Student: The site on our target, the transcriptional regulator TrmB from Candidatus Roizmanbacteria, mixes acidic helices with strands bearing lysines and isoleucines. How can an antibody Fv cover the greasy parts without stranding those charges away from water?

The target is: MKKILKKIGLTDNEAKLYIVALRNGPVTITTLAKNAGIKRTTTYSCVSNLKEKGLLSEGKIQKEKIYKAVDPDVLIDIVKTNQEKWHECQKELETIVPQLKAVINNKANISKIEIYEGLKIYGI

The starting antibody is: VH: QVQLLESGAELARPGASVKLSCKASGYTSTGKLIQWVRQRPGQGLEWIGAIYLHSGLPRYSQKFKGKATLTADTSSSTASMQLSSLASEDSAVYYCARIGNDYGYWGQGTSVTVSS VL: DIQMTQSPSSLSASLGGKVTITCKANQDIYNWLAWYQHKPGKGPRLLIYYGDDLKSGISSRFSGSGSGRDYSFSISNLEPEDAATYYCLQELNYPLTFGGGTKLEIK

Predicted structure:
Amino acid sequence: MKKILKKIGLTDNEAKLYIVALRNGPVTITTLAKNAGIKRTTTYSCVSNLKEKGLLSEGKIQKEKIYKAVDPDVLIDIVKTNQEKWHECQKELETIVPQLKAVINNKANISKIEIYEGLKIYGI
Amino acid sequence: QVQLLESGAELARPGASVKLSCKASGYTSTGKLIQWVRQRPGQGLEWIGAIYLHSGLPRYSQKFKGKATLTADTSSSTASMQLSSLASEDSAVYYCARIGNDYGYWGQGTSVTVSS
Amino acid sequence: DIQMTQSPSSLSASLGGKVTITCKANQDIYNWLAWYQHKPGKGPRLLIYYGDDLKSGISSRFSGSGSGRDYSFSISNLEPEDAATYYCLQELNYPLTFGGGTKLEIK
């Protein structure tokens, strides 16, 4: 379970927190941190990242924030969205690679072009 | 900004089926979700179900299982809802929407009229 | 399923006045609640989300409050354009469920 979540881009802590949120329903940061065995300060940053990835939804109880896991079906949609992005990136690179090869063969410009358009999965 | 464009009005006979479509654009985040809502004449809003555009995985309100079938076409960014075995009580305006948090994007509505 | 009981079902109010509409859930929904305005021939318009947060571009005459199971929505300084049907919507769990609606008339 955690291994596949990490393959799609979650850190080890993010994967643990997502699983805790799935099991427990709406929970506070304190409960997330406790049940995952993760420091409260680290839990704040992980929760922020999970929200940005669309995996947690934020609610309220009085003045305190509470979080629930988004329906796990979203994980398949995220993976398929990324497949489409990489497929489009591949198409663009196929038209650009000849131009990049010409830059390599240009004696005066060999050191000028070190820009890498293809981002590594974890380099973003 | 998310924009949702629904297909045109439908007239149908009882027992027929119709297929409504919703073309989505402007999604900037993960999880491209389309939801469907019905309003019968003189009635309130009812949630029918939801589908993720890329995965094609649907969820249904129990009331609409067997009545509504949700599908998605990733290449055209279009969600579709088929309403089967139409009866007069299926006459309504049908909305596609992106609901949740600060999302509140709705199509213009598609009128379905079932008459004998 | 989460049931939303919205009241009143209709009300009439004067220009410049204030109205309050309530929704009660049959379980805690932790402010996963939105308020929508709906006019004939148009799609619903989001006014309030998370129970009390004003949607960008919506007048501050609209407000929401509440917690747990009990939520309120108010419109102050009523204008003719406020005549519409208003709905609460719980967003905690599928199926998403609307309140029965409140038809507001401006007299």
């Amino acid at each position: 379970m955690k291994k596949i979540l990490k393959k799609i881009g979650l850190t080890d802590n993010e994967a643990k927190l997502y699983i805790v949120a799935l099991r427990n329903g709406p929970v506070t940061i304190t409960t997330l941190a406790k049940n995952a065995g993760i420091k409260r300060t680290t839990t704040y940053s992980c929760v922020s990242n999970l929200k940005e990835k669309g995996l947690l939804s934020e609610g309220k109880i009085q003045k305190e924030k509470i979080y629930k896991a988004v329906d796990p079906d979203v994980l398949i949609d995220i993976v398929k969205t990324n497949q489409e992005k990489w497929h489009e990136c591949q198409k663009e690179l196929e038209t650009i690679v000849p131009q990049l090869k010409a830059v390599i063969n240009n004696k005066a410009n060999i050191s000028k072009i070190e820009i890498y358009e293809g981002l590594k999965i974890y380099g973003i | 900004q998310v924009q949702l464009l629904e297909s045109g009005a439908e007239l149908a006979r009882p027992g027929a089926s119709v297929k409504l479509s919703c073309k989505a654009s402007g999604y900037t985040s993960t999880g491209k979700l389309i939801q469907w809502v019905r309003q019968r004449p003189g009635q309130g809003l009812e949630w029918i179900g939801a589908i993720y555009l890329h995965s094609g995985l649907p969820r249904y309100s129990q009331k609409f299982k067997g009545k509504a079938t949700l599908t998605a076409d990733t290449s055209s960014s279009t969600a579709s809802m088929q309403l089967s075995s139409l009866a007069s009580e299926d006459s309504a305006v049908y909305y596609c929407a992106r609901i949740g948090n600060d999302y509140g994007y709705w199509g213009q509505g598609t009128s379905v009229t079932v008459s004998s | 399923d989460i049931q939303m009981t919205q009241s009143p079902s209709s009300l009439s109010a004067s220009l410049g006045g204030k109205v309050t509409i309530t929704c009660k859930a049959n379980q805690d929904i932790y402010n996963w609640l939105a308020w929508y305005q709906h006019k004939p021939g148009k799609g619903p318009r989001l006014l309030i989300y998370y129970g009390d947060d004003l949607k960008s571009g919506i007048s501050s005459r609209f407000s929401g409050s509440g917690s747990g199971r009990d939520y309120s929505f108010s419109i102050s300084n009523l204008e003719p354009e406020d005549a519409a049907t208003y709905y609460c919507l719980q967003e905690l769990n599928y199926p998403l469920t609307f309140g029965g609606g409140t038809k507001l008339e401006i007299k």

Tutor: Structures and outcomes here come from computation, with no assay behind them. Each trial is compared with the parent sequence, the best so far. Numbering is sequential along each chain; residues marked VH or VL are the antibody's, and all others are the target's.

Student: The first trial combines VH T30L, K32L and L57A with VL L92F. In order, the old residues contact Lys53 and Ile78, Asp77, Asp73, and Lys68. Does complementarity improve?

Tutor: No, predicted binding is about unchanged, so the parent stays. VH Leu30 loses its contacts and the other VH replacements only graze the target, while VL Phe92 adds packing on Pro26 and Lys68. Losses and gains may cancel.

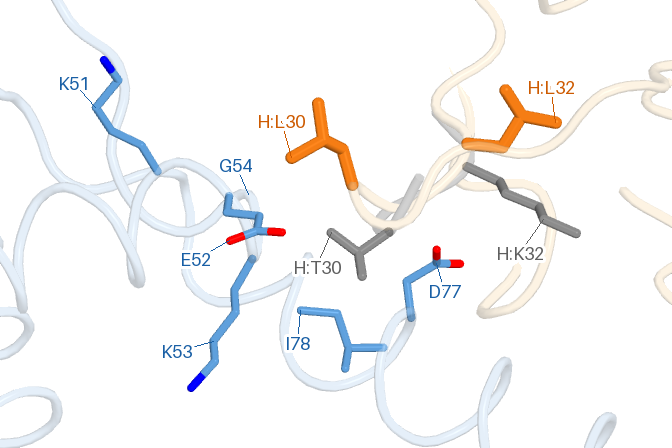
VH T30L and K32L near Lys53, Asp77 and Ile78, with old side chains gray, new ones orange and target residues blue. Dashes in these pictures mark polar contacts in a single prediction; the text goes by what most predictions agree on, which may be fewer bonds.

Student: VH Thr30, in CDR-H1, hydrogen-bonds to the Lys53 backbone and leans on Ile78; VL Leu33 has no steady contact. Would VH T30P with VL L33F compromise the hold?

Tutor: Unlikely; the predicted hold tightens, and both are carried forward. VH Pro30 packs against Lys53, Gly54 and Ile78, while VL Phe33 makes no lasting contact. Proline may fit snugly and stiffen the loop, but neither substitution is isolated.

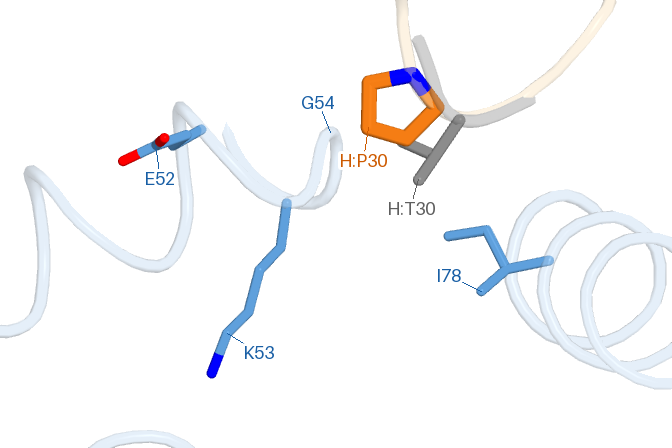
VH T30P beside Lys53, Gly54 and Ile78.

Student: VH Pro30 has those three partners, and VH Leu57 rests on Asp73 and Ile76. Is VH P30F with L57I bad news?

Tutor: Yes, modelled binding suffers. VH Ile57 keeps both contacts, but VH Phe30 loses Gly54, perhaps because a large ring cannot nestle as closely.

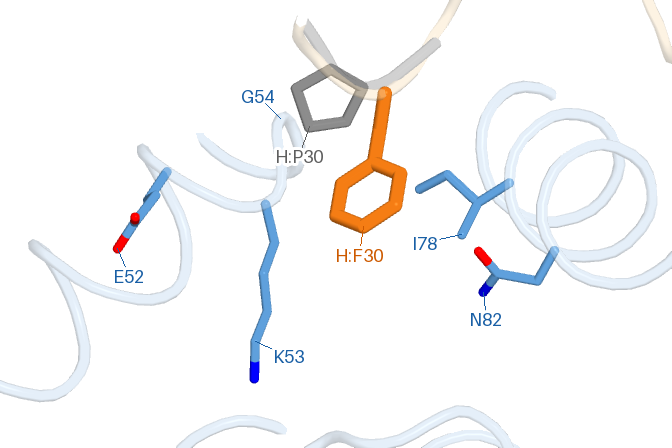
VH P30F near Lys53, Gly54 and Ile78.

Student: VL Leu92, in CDR-L3, packs against Lys68 and shares a backbone hydrogen bond with it. How would you classify VL L92I?

Tutor: Neutral for predicted affinity, so it is not kept. Both contacts survive, as suits an isomer of similar size and greasiness.

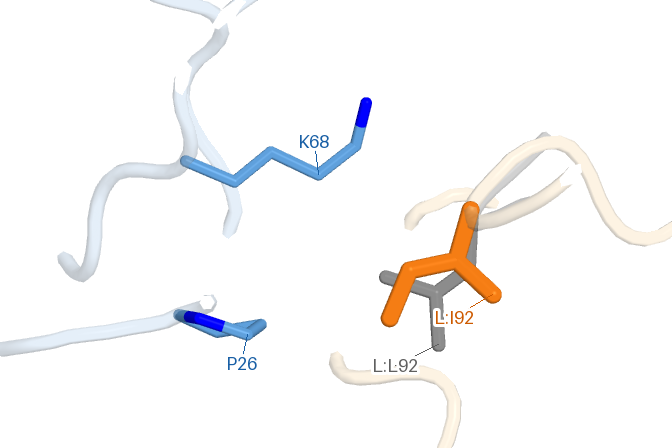
VL L92I beside Pro26 and Lys68.

Student: Next come VH K32F and Y52N with VL Y30N and E91Q. VH Lys32 bonds to Asp77, and VH Tyr52 covers Asp73, Val74 and Asp77. VL Tyr30 contacts Pro26, Lys60, Ile61 and Ile66, and VL Glu91 bonds to Lys68. Is the fit better?

Tutor: No, predicted binding is much worse, and no reliable pose emerges. Replacing two tyrosines with small polar residues plausibly strips packing from both helix and strands, though any of the four could contribute.

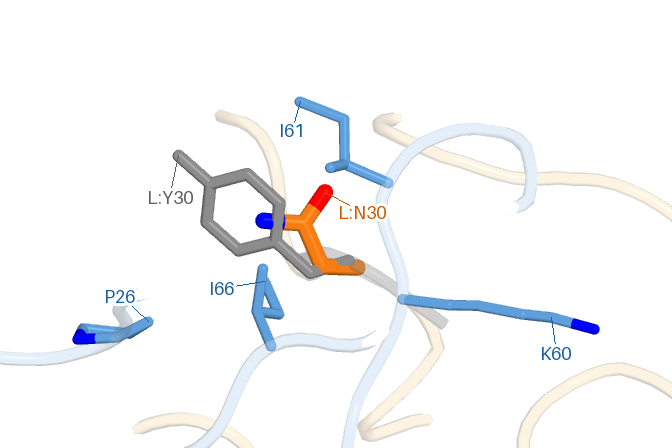
VL Y30N with Pro26, Lys60, Ile61 and Ile66.

Student: VH Pro30 still sits against Lys53, Gly54 and Ile78, and VL Tyr50 against Glu58 and Lys60. Would VH P30L with VL Y50P loosen the grip?

Tutor: Yes, it is expected to. VH Leu30 has no stable contact and VL Pro50 only brushes its partners. VH Asn101 gains a hydrogen bond to Ser57, apparently too little to repay the lost packing.

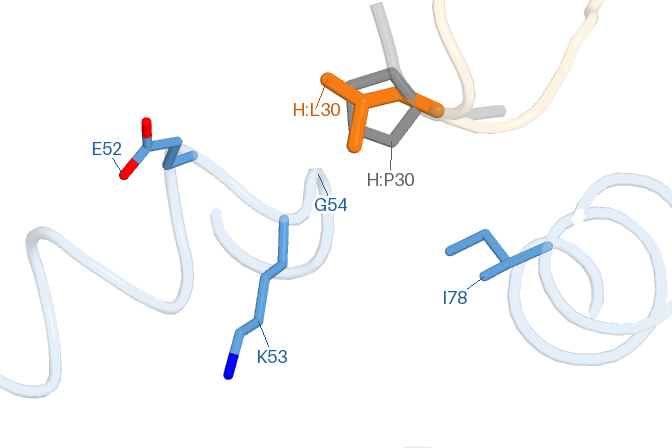
VH P30L near Lys53, Gly54 and Ile78.

Student: Now VH L57I and D102G with VL D53E and L92F. VH Leu57 touches Asp73 and Ile76, VL Leu92 touches Lys68, and neither aspartate has a steady partner. Bad news?

Tutor: No, good news: predicted binding rises, and all four join the parent sequence. VH Ile57 keeps its contacts, VH Gly102 and VL Glu53 make no steady ones, and VL Phe92 reaches Pro26 while retaining Lys68. Aromatic rings pack well on proline, but this substitution also appeared in the neutral first trial, so the credit is uncertain.

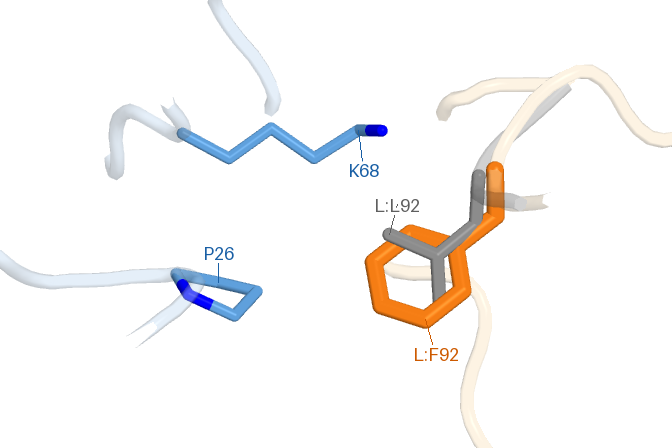
VL L92F with Pro26 and Lys68.

Student: VH Leu53, in CDR-H2, just grazes Asp77. Is VH L53K enhancing, neutral or detrimental?

Tutor: Detrimental, by prediction. The lysine forms no salt bridge with Asp77. VL Glu53 gains one with Lys60, but VH Pro30 loses Lys53 and Ile78, and VH Lys32 loses its bond to Asp77. The new charge may unsettle neighbouring CDR-H1.

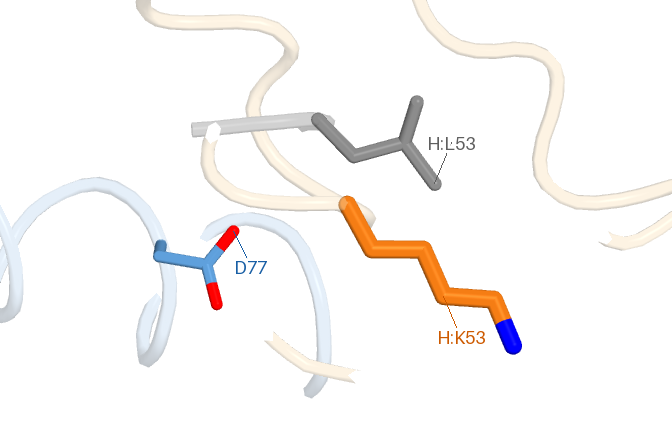
VH L53K near Asp77.

Student: Take VH L53F with VL Y30P, Y50S and F92D. VH Leu53 skims Asp77, and VL Tyr50 skims Glu58 and Lys60. VL Tyr30 contacts Lys60, Ile61 and Ile66, and VL Phe92 covers Pro26 and Lys68. Does complementarity improve?

Tutor: No, computed binding worsens sharply. VL Asp92 gains a salt bridge to Lys68 but gives up Pro26, and VL Ser50 loses touch. VL Pro30 keeps its partners and VH Phe53 still skims Asp77, while CDR-H2 sheds packing on Ile76, Asp77 and Thr81. One exposed ion pair probably cannot replace so much surface.

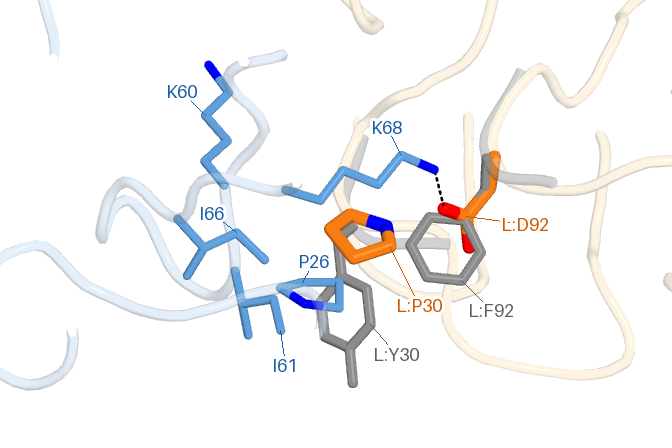
VL Y30P and F92D with Pro26, Lys60, Ile61, Ile66 and Lys68.

Student: What about VH K32L, I99L and G102Y with VL E53D? Only VH Lys32 has a steady contact, a backbone hydrogen bond with Asp77. Would the hold be compromised?

Tutor: Yes, the modelled hold weakens. That bond persists, VL Asp53 brushes Lys60, and the other two stay off the target. The contacts do not explain the decline.

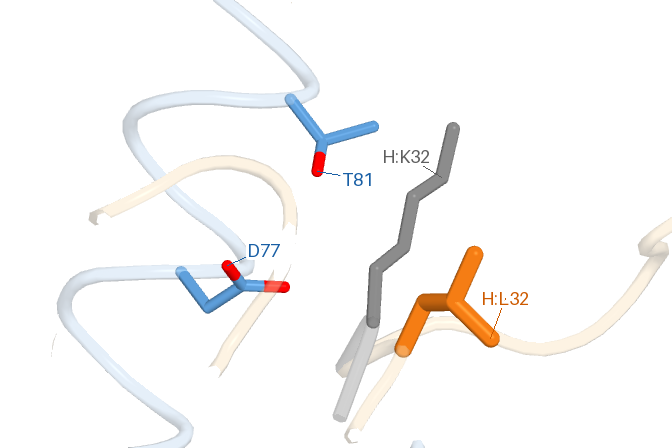
VH K32L near Asp77 and Thr81.

Student: Now VH S55R and N101S with VL Y30K and W32R. VH Ser55 meets Ile76 and Asp77, VH Asn101 bonds to Ser57, and VL Tyr30 contacts Lys60, Ile61 and Ile66. VL Trp32 spans Pro26, Ser57, Glu58, Gly59, Ile66 and Lys68. Does this spell trouble?

Tutor: Yes, predicted binding falls steeply, leaving no trustworthy pose. Putting cations in place of two aromatics near Lys60 and Lys68 could both remove packing and add repulsion.

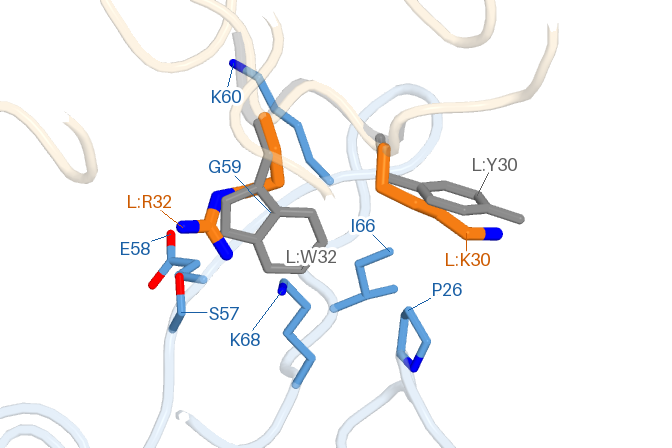
VL W32R and Y30K laid onto the parent's pose, near Pro26, Ser57, Lys60, Ile66 and Lys68.

Student: And VL W32N alone? That CDR-L1 tryptophan covers those six residues and hydrogen-bonds to Ser57. Which class is it?

Tutor: Strongly detrimental to predicted affinity. The pose changes, and VL Asn32 manages only packing on Gly59 and a bond to the Lys60 backbone. Glycine leaves the strand open to a broad, flat indole, which a small amide presumably cannot replace.

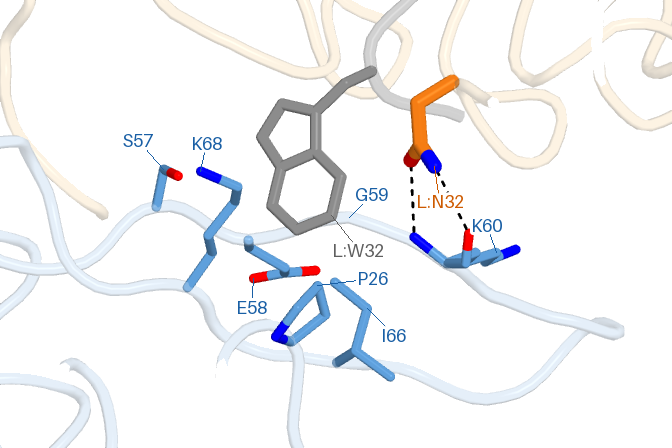
VL W32N with Pro26, Ser57, Glu58, Gly59, Lys60, Ile66 and Lys68.

Student: Consider VH P30I, K32L and I57A with VL F33L. VH Pro30 meets Lys53, Gly54 and Ile78, VH Lys32 bonds to Asp77, and VH Ile57 meets Asp73 and Ile76. VL Phe33 has no steady partner. Is the match improved?

Tutor: No, binding is predicted to be far worse. VH Ile30 and VH Leu32 make only glancing contact, VH Ala57 loses Ile76, and VH His54 releases Thr81 and Glu84. VL Leu33 stays off the target. Several losses along the helix probably add up.

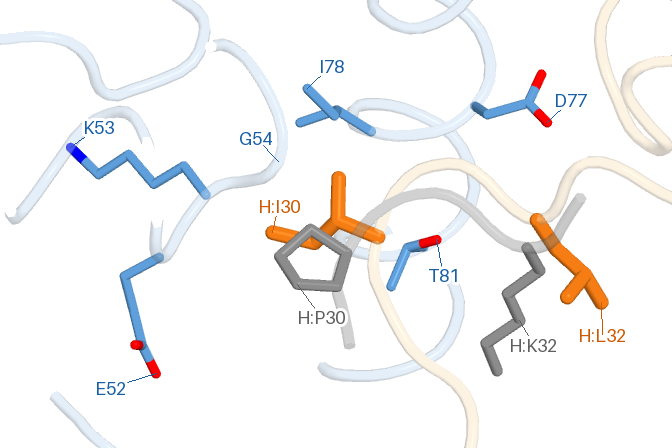
VH P30I and K32L near Lys53, Gly54, Asp77 and Ile78.

Student: VL Tyr94, in CDR-L3, has no steady target contact. Would VL Y94Q compromise the hold?

Tutor: Unlikely; the computed hold tightens, and this becomes the parent sequence. VL Gln94 has no steady contact either, but the pose shifts. VH Tyr52 gains Gly54, VH Ser55 a backbone bond with Lys85, and VH Ile57 packing on Asp77. Meanwhile VH Pro30 loses Lys53 and Ile78, and VH Lys32 loses Asp77. The effect seems indirect, perhaps a reseating of the loops.

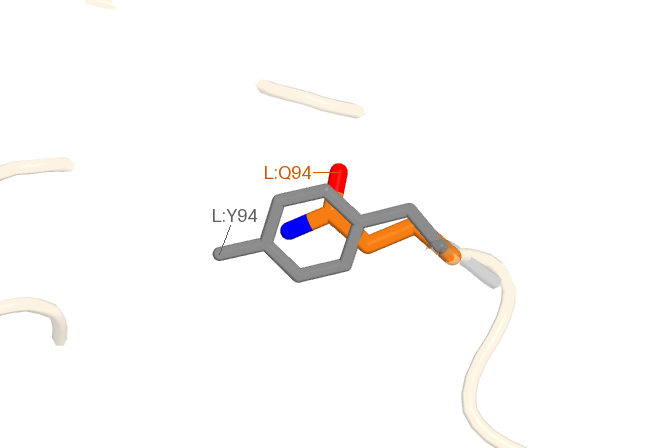
VL Y94Q, with the old binder laid onto the new pose and no target residue close enough to draw.

Student: Next are VH G31E, Y52D, G56S and P58V. VH Tyr52 rests on Gly54, while VH Gly31 grazes Glu52, VH Gly56 grazes Thr81, and VH Pro58 grazes Asp77 and Thr81. Bad news?

Tutor: No, the prediction is about neutral, and the parent stays. VH Asp52 loses contact, but VH Glu31 packs on Glu52 and VH Arg59 on Asp77; the other two remain peripheral. These small changes may offset each other.

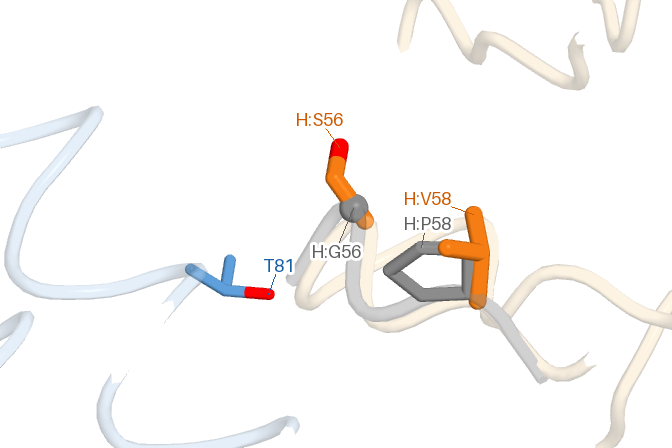
VH P58V and G56S near Thr81.

Student: Take VH K32L and N101Q with VL W32N and F33L. VH Asn101 bonds to the Glu58 backbone, VL Trp32 lies across the strands and Pro26, and the other two lack steady contacts. How do you classify it?

Tutor: Severely detrimental in the prediction, with no dependable pose. VL W32N was damaging alone, so it is the likeliest cause.

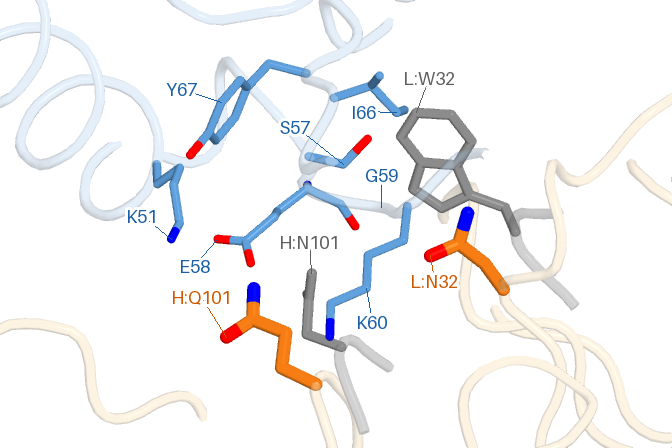
VL W32N and VH N101Q near Ser57, Glu58, Gly59 and Ile66.

Student: Which design is best overall?

Tutor: The one carrying VH T30P, L57I and D102G with VL L33F, D53E, L92F and Y94Q. It is predicted to bind far better than the start, with moderate confidence in its interface.

Its sequence is: VH: QVQLLESGAELARPGASVKLSCKASGYTSPGKLIQWVRQRPGQGLEWIGAIYLHSGIPRYSQKFKGKATLTADTSSSTASMQLSSLASEDSAVYYCARIGNGYGYWGQGTSVTVSS VL: DIQMTQSPSSLSASLGGKVTITCKANQDIYNWFAWYQHKPGKGPRLLIYYGDELKSGISSRFSGSGSGRDYSFSISNLEPEDAATYYCLQEFNQPLTFGGGTKLEIK

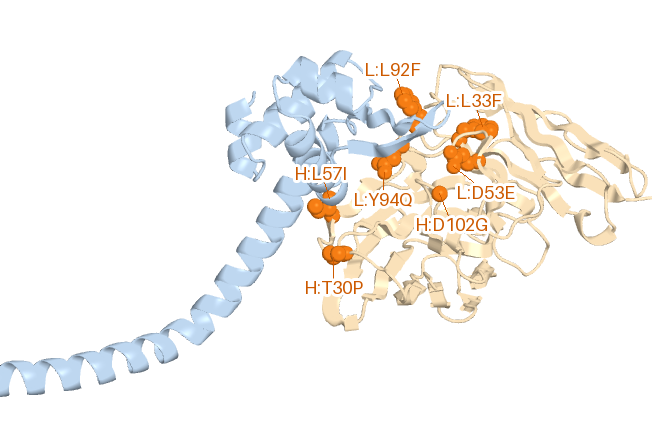
The final complex, target pale blue and binder pale orange, with side chains that differ from the start as orange spheres.

Student: So what does this target want?

Tutor: The predictions favor, above all, tryptophan at VL 32, lying across Ser57 to Gly59 and Ile66 to Lys68. Around it, the best design sets aromatics at VL 30 and VL 92 against Pro26, and at VL 50 against Gly59 and Lys60. Charges are paired, VL Glu53 with Lys60 and VH Arg59 with Asp77, while VH Asn101 bonds to the strand backbone and hydrophobic VH Ile57 covers Asp77, Ile78 and Thr81. Most of these are never tested singly.

Glutamine is favored over tyrosine at VL 94, apparently indirectly. Proline at VH 30 suits the earlier pose but is outside the final contacts. The predictions argue against lysine at VH 53, and against swapping the CDR-L1 aromatics for small polar or positively charged side chains.